The target is methylglyoxal synthase from Pseudomonadota.

Target sequence: MDVRMALVAHDAAKATMLSLASEYMDVLRTCRVCATRTTGKLLSERLALDVECLHSGPRGGDIQIAARIAGGLIDALIFLRDPLAAHPHQADVSALLRLSDLANVVCATNEATARVVLDALRCARTAGA

Starting binder sequence: GPRERRLAILRLFASMVPNATARTIAERAQSGDGELPEELSDTLGMFARVRREVSADIARVLQ

Every structure here is computed rather than measured, so read each effect on binding as a prediction.

The F13K mutant is predicted to leave the binder far less able to bind the target. In the starting design, F13 on the binder's first helix lies against the target's I63, A66, A67, A70 and L99. With lysine there, the model finds no reliable way to dock the two proteins. All five neighbors are nonpolar, so the likely cost is twofold: a broad ring is lost, and a charge arrives where nothing can balance it. The starting design remains the incumbent, the best so far and the basis for the next mutant.

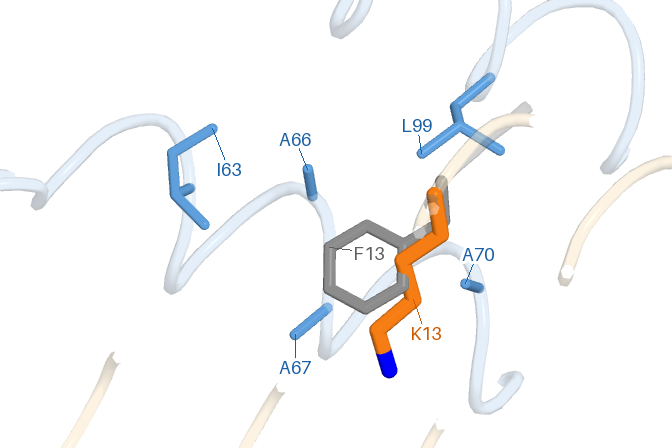
F13K beside target residues I63, A66, A67, A70 and L99, with the old side chain in gray, the new one in orange and the target's residues in blue. These views use one predicted model apiece and draw its polar contacts as dashes; the description keeps to bonds found in a majority of the models.

With M16V in place, the binder is expected to bind much worse. M16 sits one turn along from F13 and touches the target's I63, A66, A95 and L96, whereas the valine mutant has no dependable bound structure. Both side chains are hydrophobic, which suggests that shape matters here. Methionine is long and flexible enough to reach between target side chains, while valine is short, branched and less comfortable in a helix. The swap is dropped.

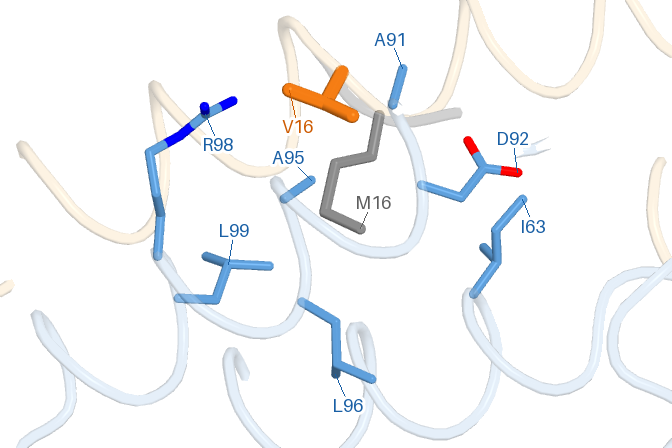
M16V with nearby target residues, including I63, A95, L96 and L99.

In this binder, R23Q sharply reduces predicted binding. R23, further along the first helix, rests against the target's H89 and forms a salt bridge with its D92. The glutamine mutant cannot be placed on the target with confidence. A shorter, neutral side chain cannot keep that charge pair, which this version of the binder may depend on. Arginine stays.

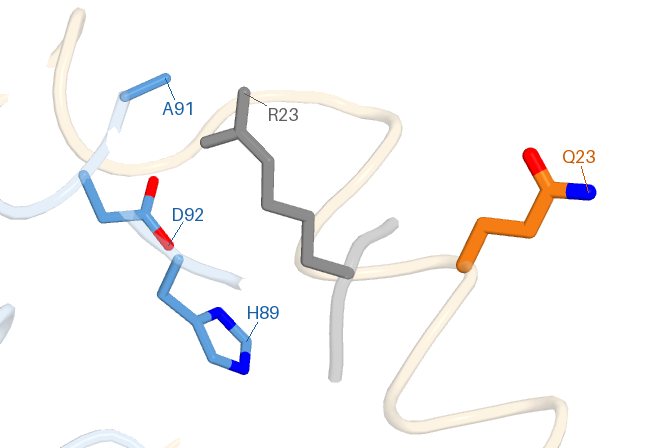
R23Q laid onto the earlier design's pose, near target residues H89, A91 and D92.

The E35D mutant is built from the incumbent and is computed to be the stronger binder. Position 35, in the binder's second helix, has no lasting contact with the target as either glutamate or aspartate. The swap keeps the negative charge and shortens the side chain by one carbon. The contacts do not explain the gain, though an effect on the binder's own shape is possible. This mutant becomes the incumbent.

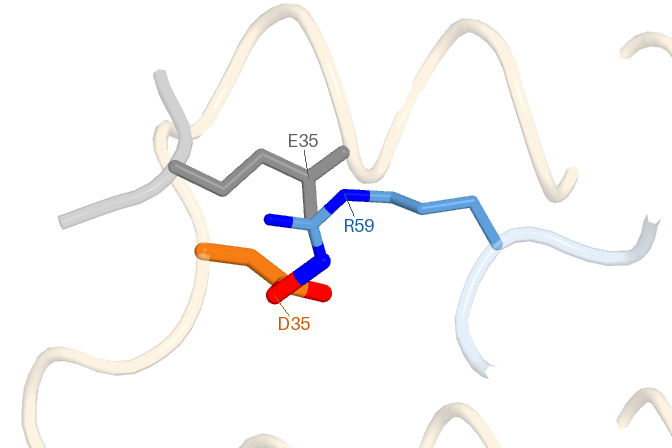
E35D shown with the target's R59.

The T43I swap severely compromises predicted affinity for the target. T43, on the second helix, leans on R59 in a target loop and donates a hydrogen bond to that residue's backbone. With isoleucine, no convincing complex emerges. Isoleucine is branched like threonine but is larger and lacks the hydroxyl, so it may remove a bond that helps position the helix at this stage. The incumbent keeps T43.

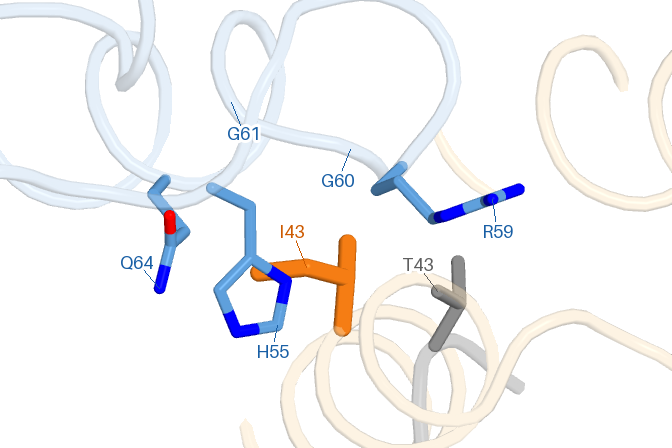
T43I laid onto the earlier design's pose, near target residues H55, R59, G60 and Q64.

According to the model, V50Y leaves the binder far less able to bind. V50, later in the second helix, only grazes the target's I63, and the tyrosine mutant yields no trustworthy docking. A large ring could in principle cover more surface, but it needs a suitable angle of approach, which this incumbent may not offer. With no bound structure to inspect, the cause is uncertain. The swap is set aside.

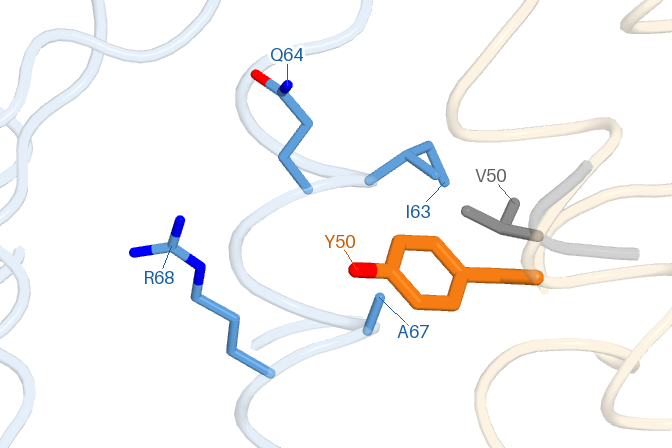
V50Y laid onto the earlier design's pose, near target residues I63, Q64, A67 and R68.

With F47Y in place, the binder is expected to bind far more weakly. The ring of F47 lies over the target's G60 and I63, where glycine's lack of a side chain allows a close approach. Tyrosine adds only a hydroxyl, yet the mutant settles into no clear position on the target. That polar group may be hard to accommodate in the present arrangement, though the contacts cannot confirm it. The incumbent is unchanged.

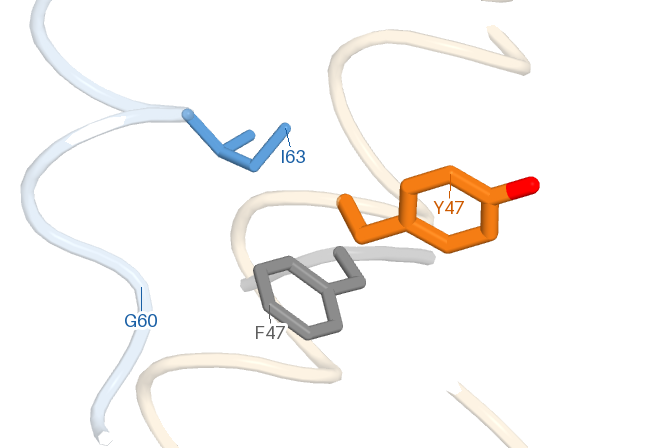
F47Y laid onto the earlier design's pose, next to target residues G60 and I63.

M46S greatly reduces this binder's computed binding. M46 extends from the second helix to the target's G60 and Q64, and the serine mutant has no reliable binding position. Serine is small and polar, so it probably cannot span the gap or replace methionine's nonpolar surface. As at position 16, shortening a methionine is costly, and M46 is kept.

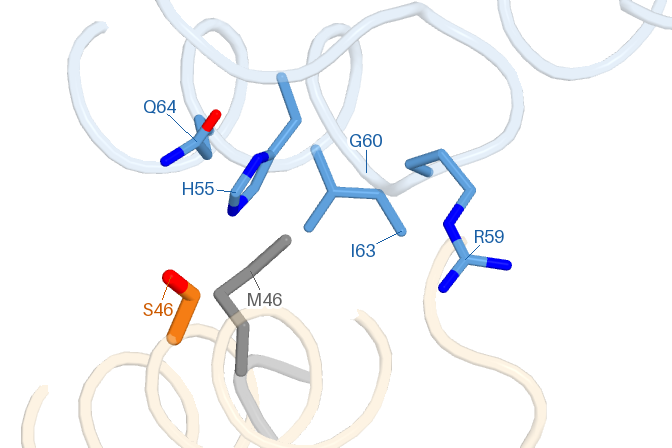
M46S with nearby target residues, including H55, G60, I63 and Q64.

Made from the incumbent, the I25A mutant is predicted to be the stronger binder. Neither isoleucine nor alanine at this first-helix position makes steady contact with the target. The changes appear elsewhere: the binder's E27 gains a salt bridge with the target's R59, and the binder's L40 comes to rest against the same arginine. A smaller side chain that favors helices may let the binder settle differently around this target loop. The new incumbent carries E35D and I25A.

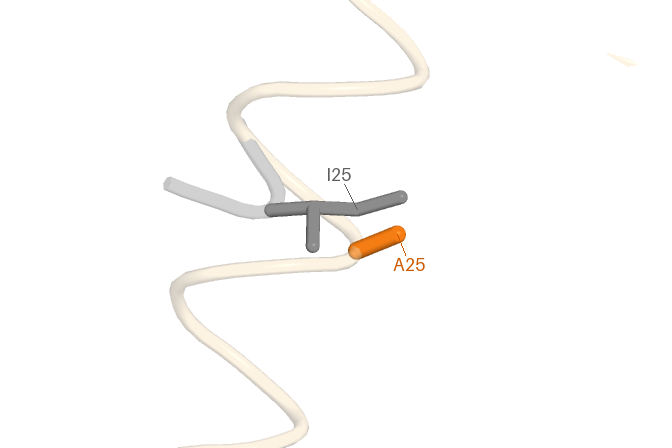
I25A, with no target residue close enough to be drawn.

The V50Y swap, made now on this incumbent, boosts predicted affinity. Where valine just brushes the target's I63, tyrosine lies across I63, Q64 and A67, extending the second helix's footprint. This same swap fared very badly before, and the only sequence difference between the two attempts is I25A. That change plausibly positions the binder so that the ring can be used. A swap's value can therefore depend on a residue that does not itself touch the target. Y50 is carried forward.

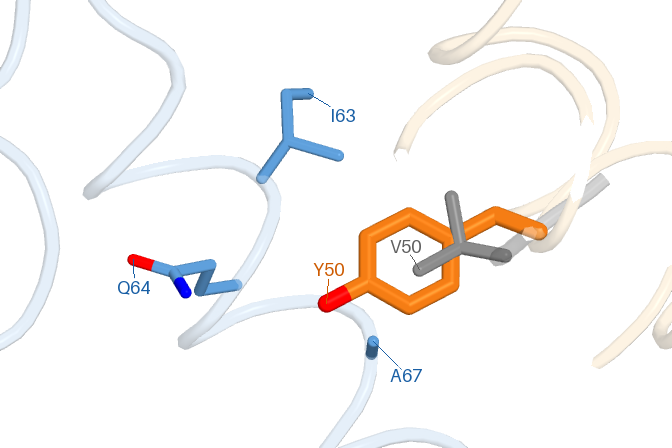
V50Y beside target residues I63, Q64 and A67.

The I9F mutant is expected to be much less able to bind the target. I9, on the first helix, nestles among the target's A70, L99, L102 and A103. With phenylalanine, the model loses any dependable docking. The site seems well filled already, and a wide, rigid ring may hold the helix away from the surface. Isoleucine stays.

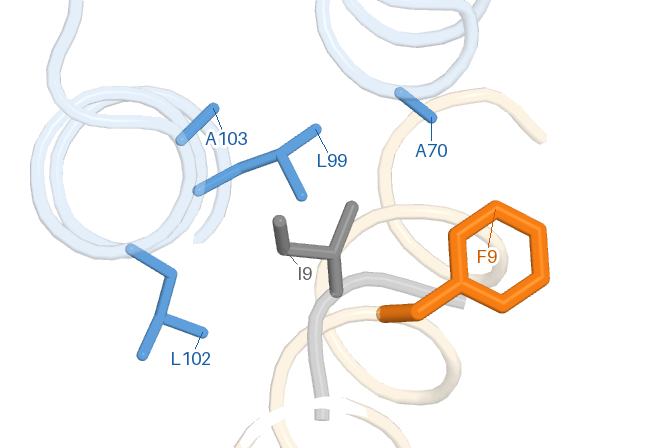
I9F laid onto the earlier design's pose, among target residues A70, L99, L102 and A103.

With Y50W in place, modeled binding is far worse. Tryptophan touches the same target residues as tyrosine, namely I63, Q64 and A67, so its larger ring finds no new partner. Meanwhile the binder's R23 loses its hydrogen bond to the target's H89. The extra bulk may nudge the binder out of its preferred position, but these small contact changes do not fully explain so large a drop. The incumbent retains tyrosine.

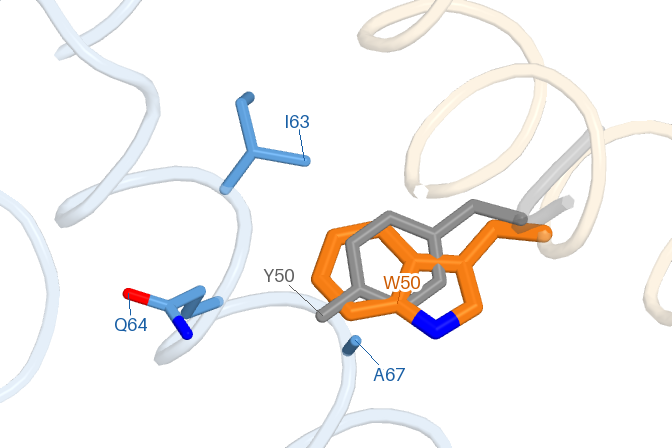
Y50W beside target residues I63, Q64 and A67.

In this binder, R23E is predicted to reduce binding. In the incumbent, R23 lies against the target's H89, hydrogen bonds to it and pairs with D92, while glutamate keeps no steady target contact. The effects spread: the binder's M16 and A20 lose the target's I63, its P18 touches I63 instead, and its E27 loses the salt bridge to R59. A negative charge facing the negative D92 probably pushes this part of the binder into a different position. The swap is discarded.

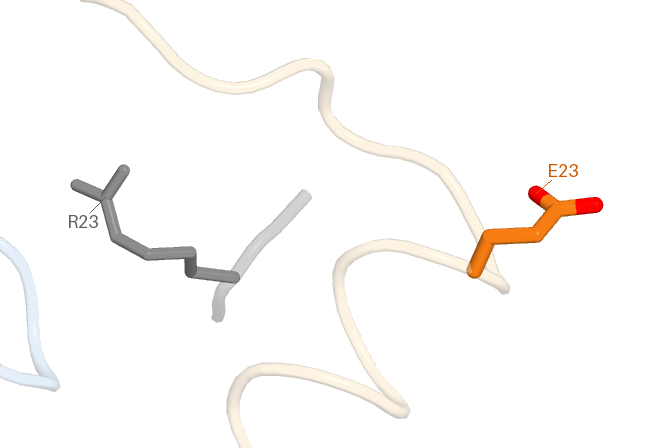
R23E with the old binder laid onto the new pose and no target residue close enough to be drawn.

The R5K mutant is computed to be neither clearly stronger nor weaker than the incumbent. R5, near the start of the first helix, hydrogen bonds to the backbone of the target's L102. Lysine only skims L102 and N104, and the binder's L12 also loses touch with L102. These contacts at the edge of the interface apparently contribute little. With no gain, the incumbent stands.

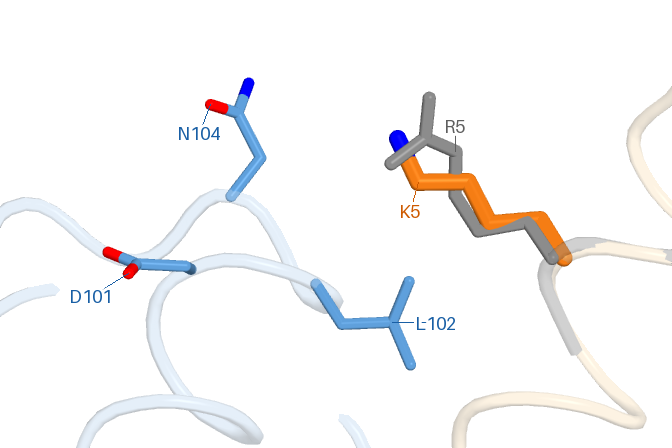
R5K near target residues D101, L102 and N104.

Together, R5Q, P18D and F47Y boost predicted affinity. Q5 keeps arginine's hydrogen bond to the backbone of the target's L102, so that bond needs no positive charge. Position 18, in the first helix, has no steady target contact before or after, and Y47 covers the target's G60 and I63 as phenylalanine does. Elsewhere, the binder's M16 gains contact with the target's L99, while T43 loses its hydrogen bond to the R59 backbone. No single swap can take the credit. F47Y, very harmful alone on an earlier incumbent, is at least tolerated in this company. All three swaps enter the new incumbent.

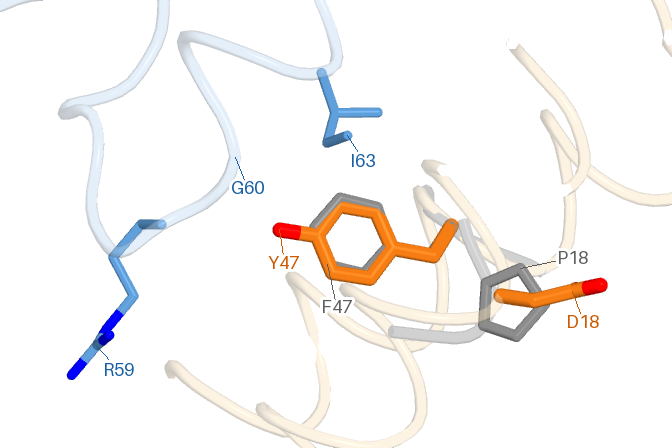
F47Y and P18D, shown with target residues R59, G60 and I63.

On this incumbent, R23Q is expected to leave the binder about as able to bind as before. Glutamine still rests on the target's H89 but gives up the hydrogen bond to it and the salt bridge to D92. The same swap was very damaging in the starting design, so the interface has probably gained enough support elsewhere to do without those bonds. Losing the charge is tolerable here, whereas reversing it hurt an earlier incumbent. R23 is kept.

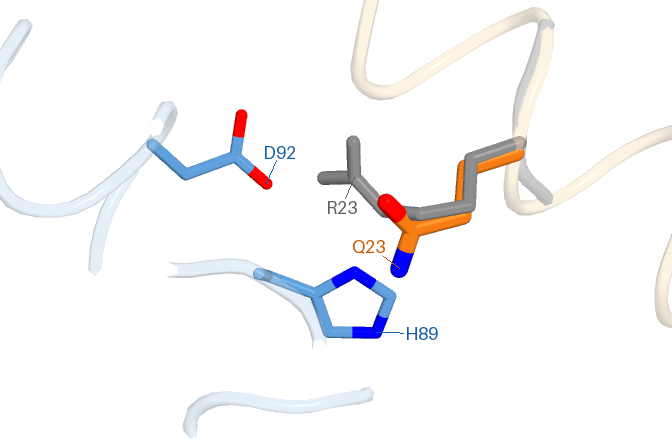
R23Q near target residues H89 and D92.

With T43I in place on the same incumbent, the binder is predicted to bind about the same. Both threonine and isoleucine lean on the target's R59. The binder's R23 loses its contacts with H89, and its E39 no longer lies against R59, without evident cost. T43 has already lost its backbone hydrogen bond in this incumbent, which may be why removing the hydroxyl matters much less than it did earlier. The swap is not adopted.

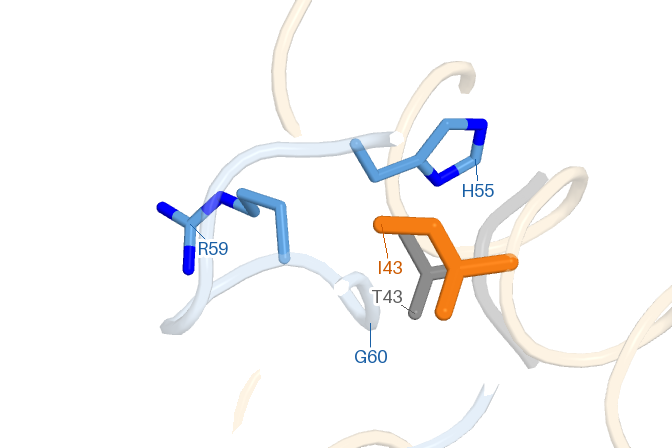
T43I near target residues H55, R59 and G60.

The best design overall carries R5Q, P18D, I25A, E35D, F47Y and V50Y. It is predicted to bind far better than the starting design, and its interface is modeled with confidence.

Final binder sequence: GPREQRLAILRLFASMVDNATARTAAERAQSGDGDLPEELSDTLGMYARYRREVSADIARVLQ

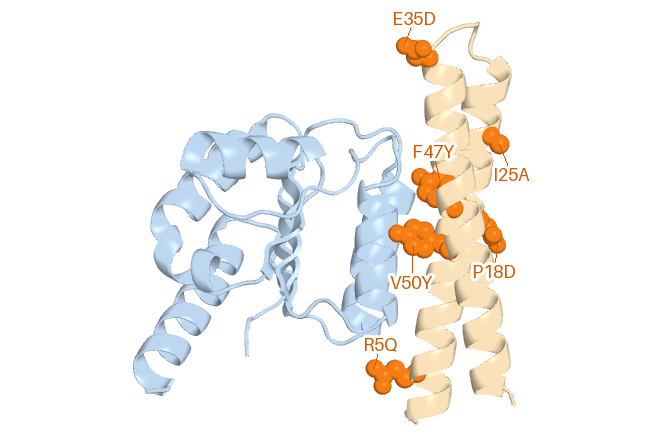
The whole final complex, with the target in pale blue, the binder in pale orange and the side chains that differ from the start as orange spheres.

The predictions favor a binder that covers the target's nonpolar helical surface, from I63, A66, A67 and A70 to A95, L96, L99, L102 and A103, with closely fitted side chains. On the binder's first helix, that means isoleucine at 9, an aromatic ring at 13 and a long, flexible methionine at 16, flanked by A8, L12 and A20. On the second helix, the predictions favor methionine at 46, an aromatic ring at 47 over the target's G60 and I63, and tyrosine at 50 across I63, Q64 and A67. Both tyrosines, at 47 and 50, succeed only alongside other changes.

Around this core, the models favor acidic binder residues at 27 and 39 to pair with the target's R59, and arginine at 23 facing H89 and D92. In the improved binder, glutamine at 23 and isoleucine at 43 are tolerated, and position 5 accepts several long polar side chains. The changes to avoid are a charge at 13, short side chains at 16 or 46, oversized rings at 9 or 50, and an acid at 23. Positions away from the target, such as 25 and 35, can also improve predicted binding, and a swap that fails on one incumbent can be worth testing again on another.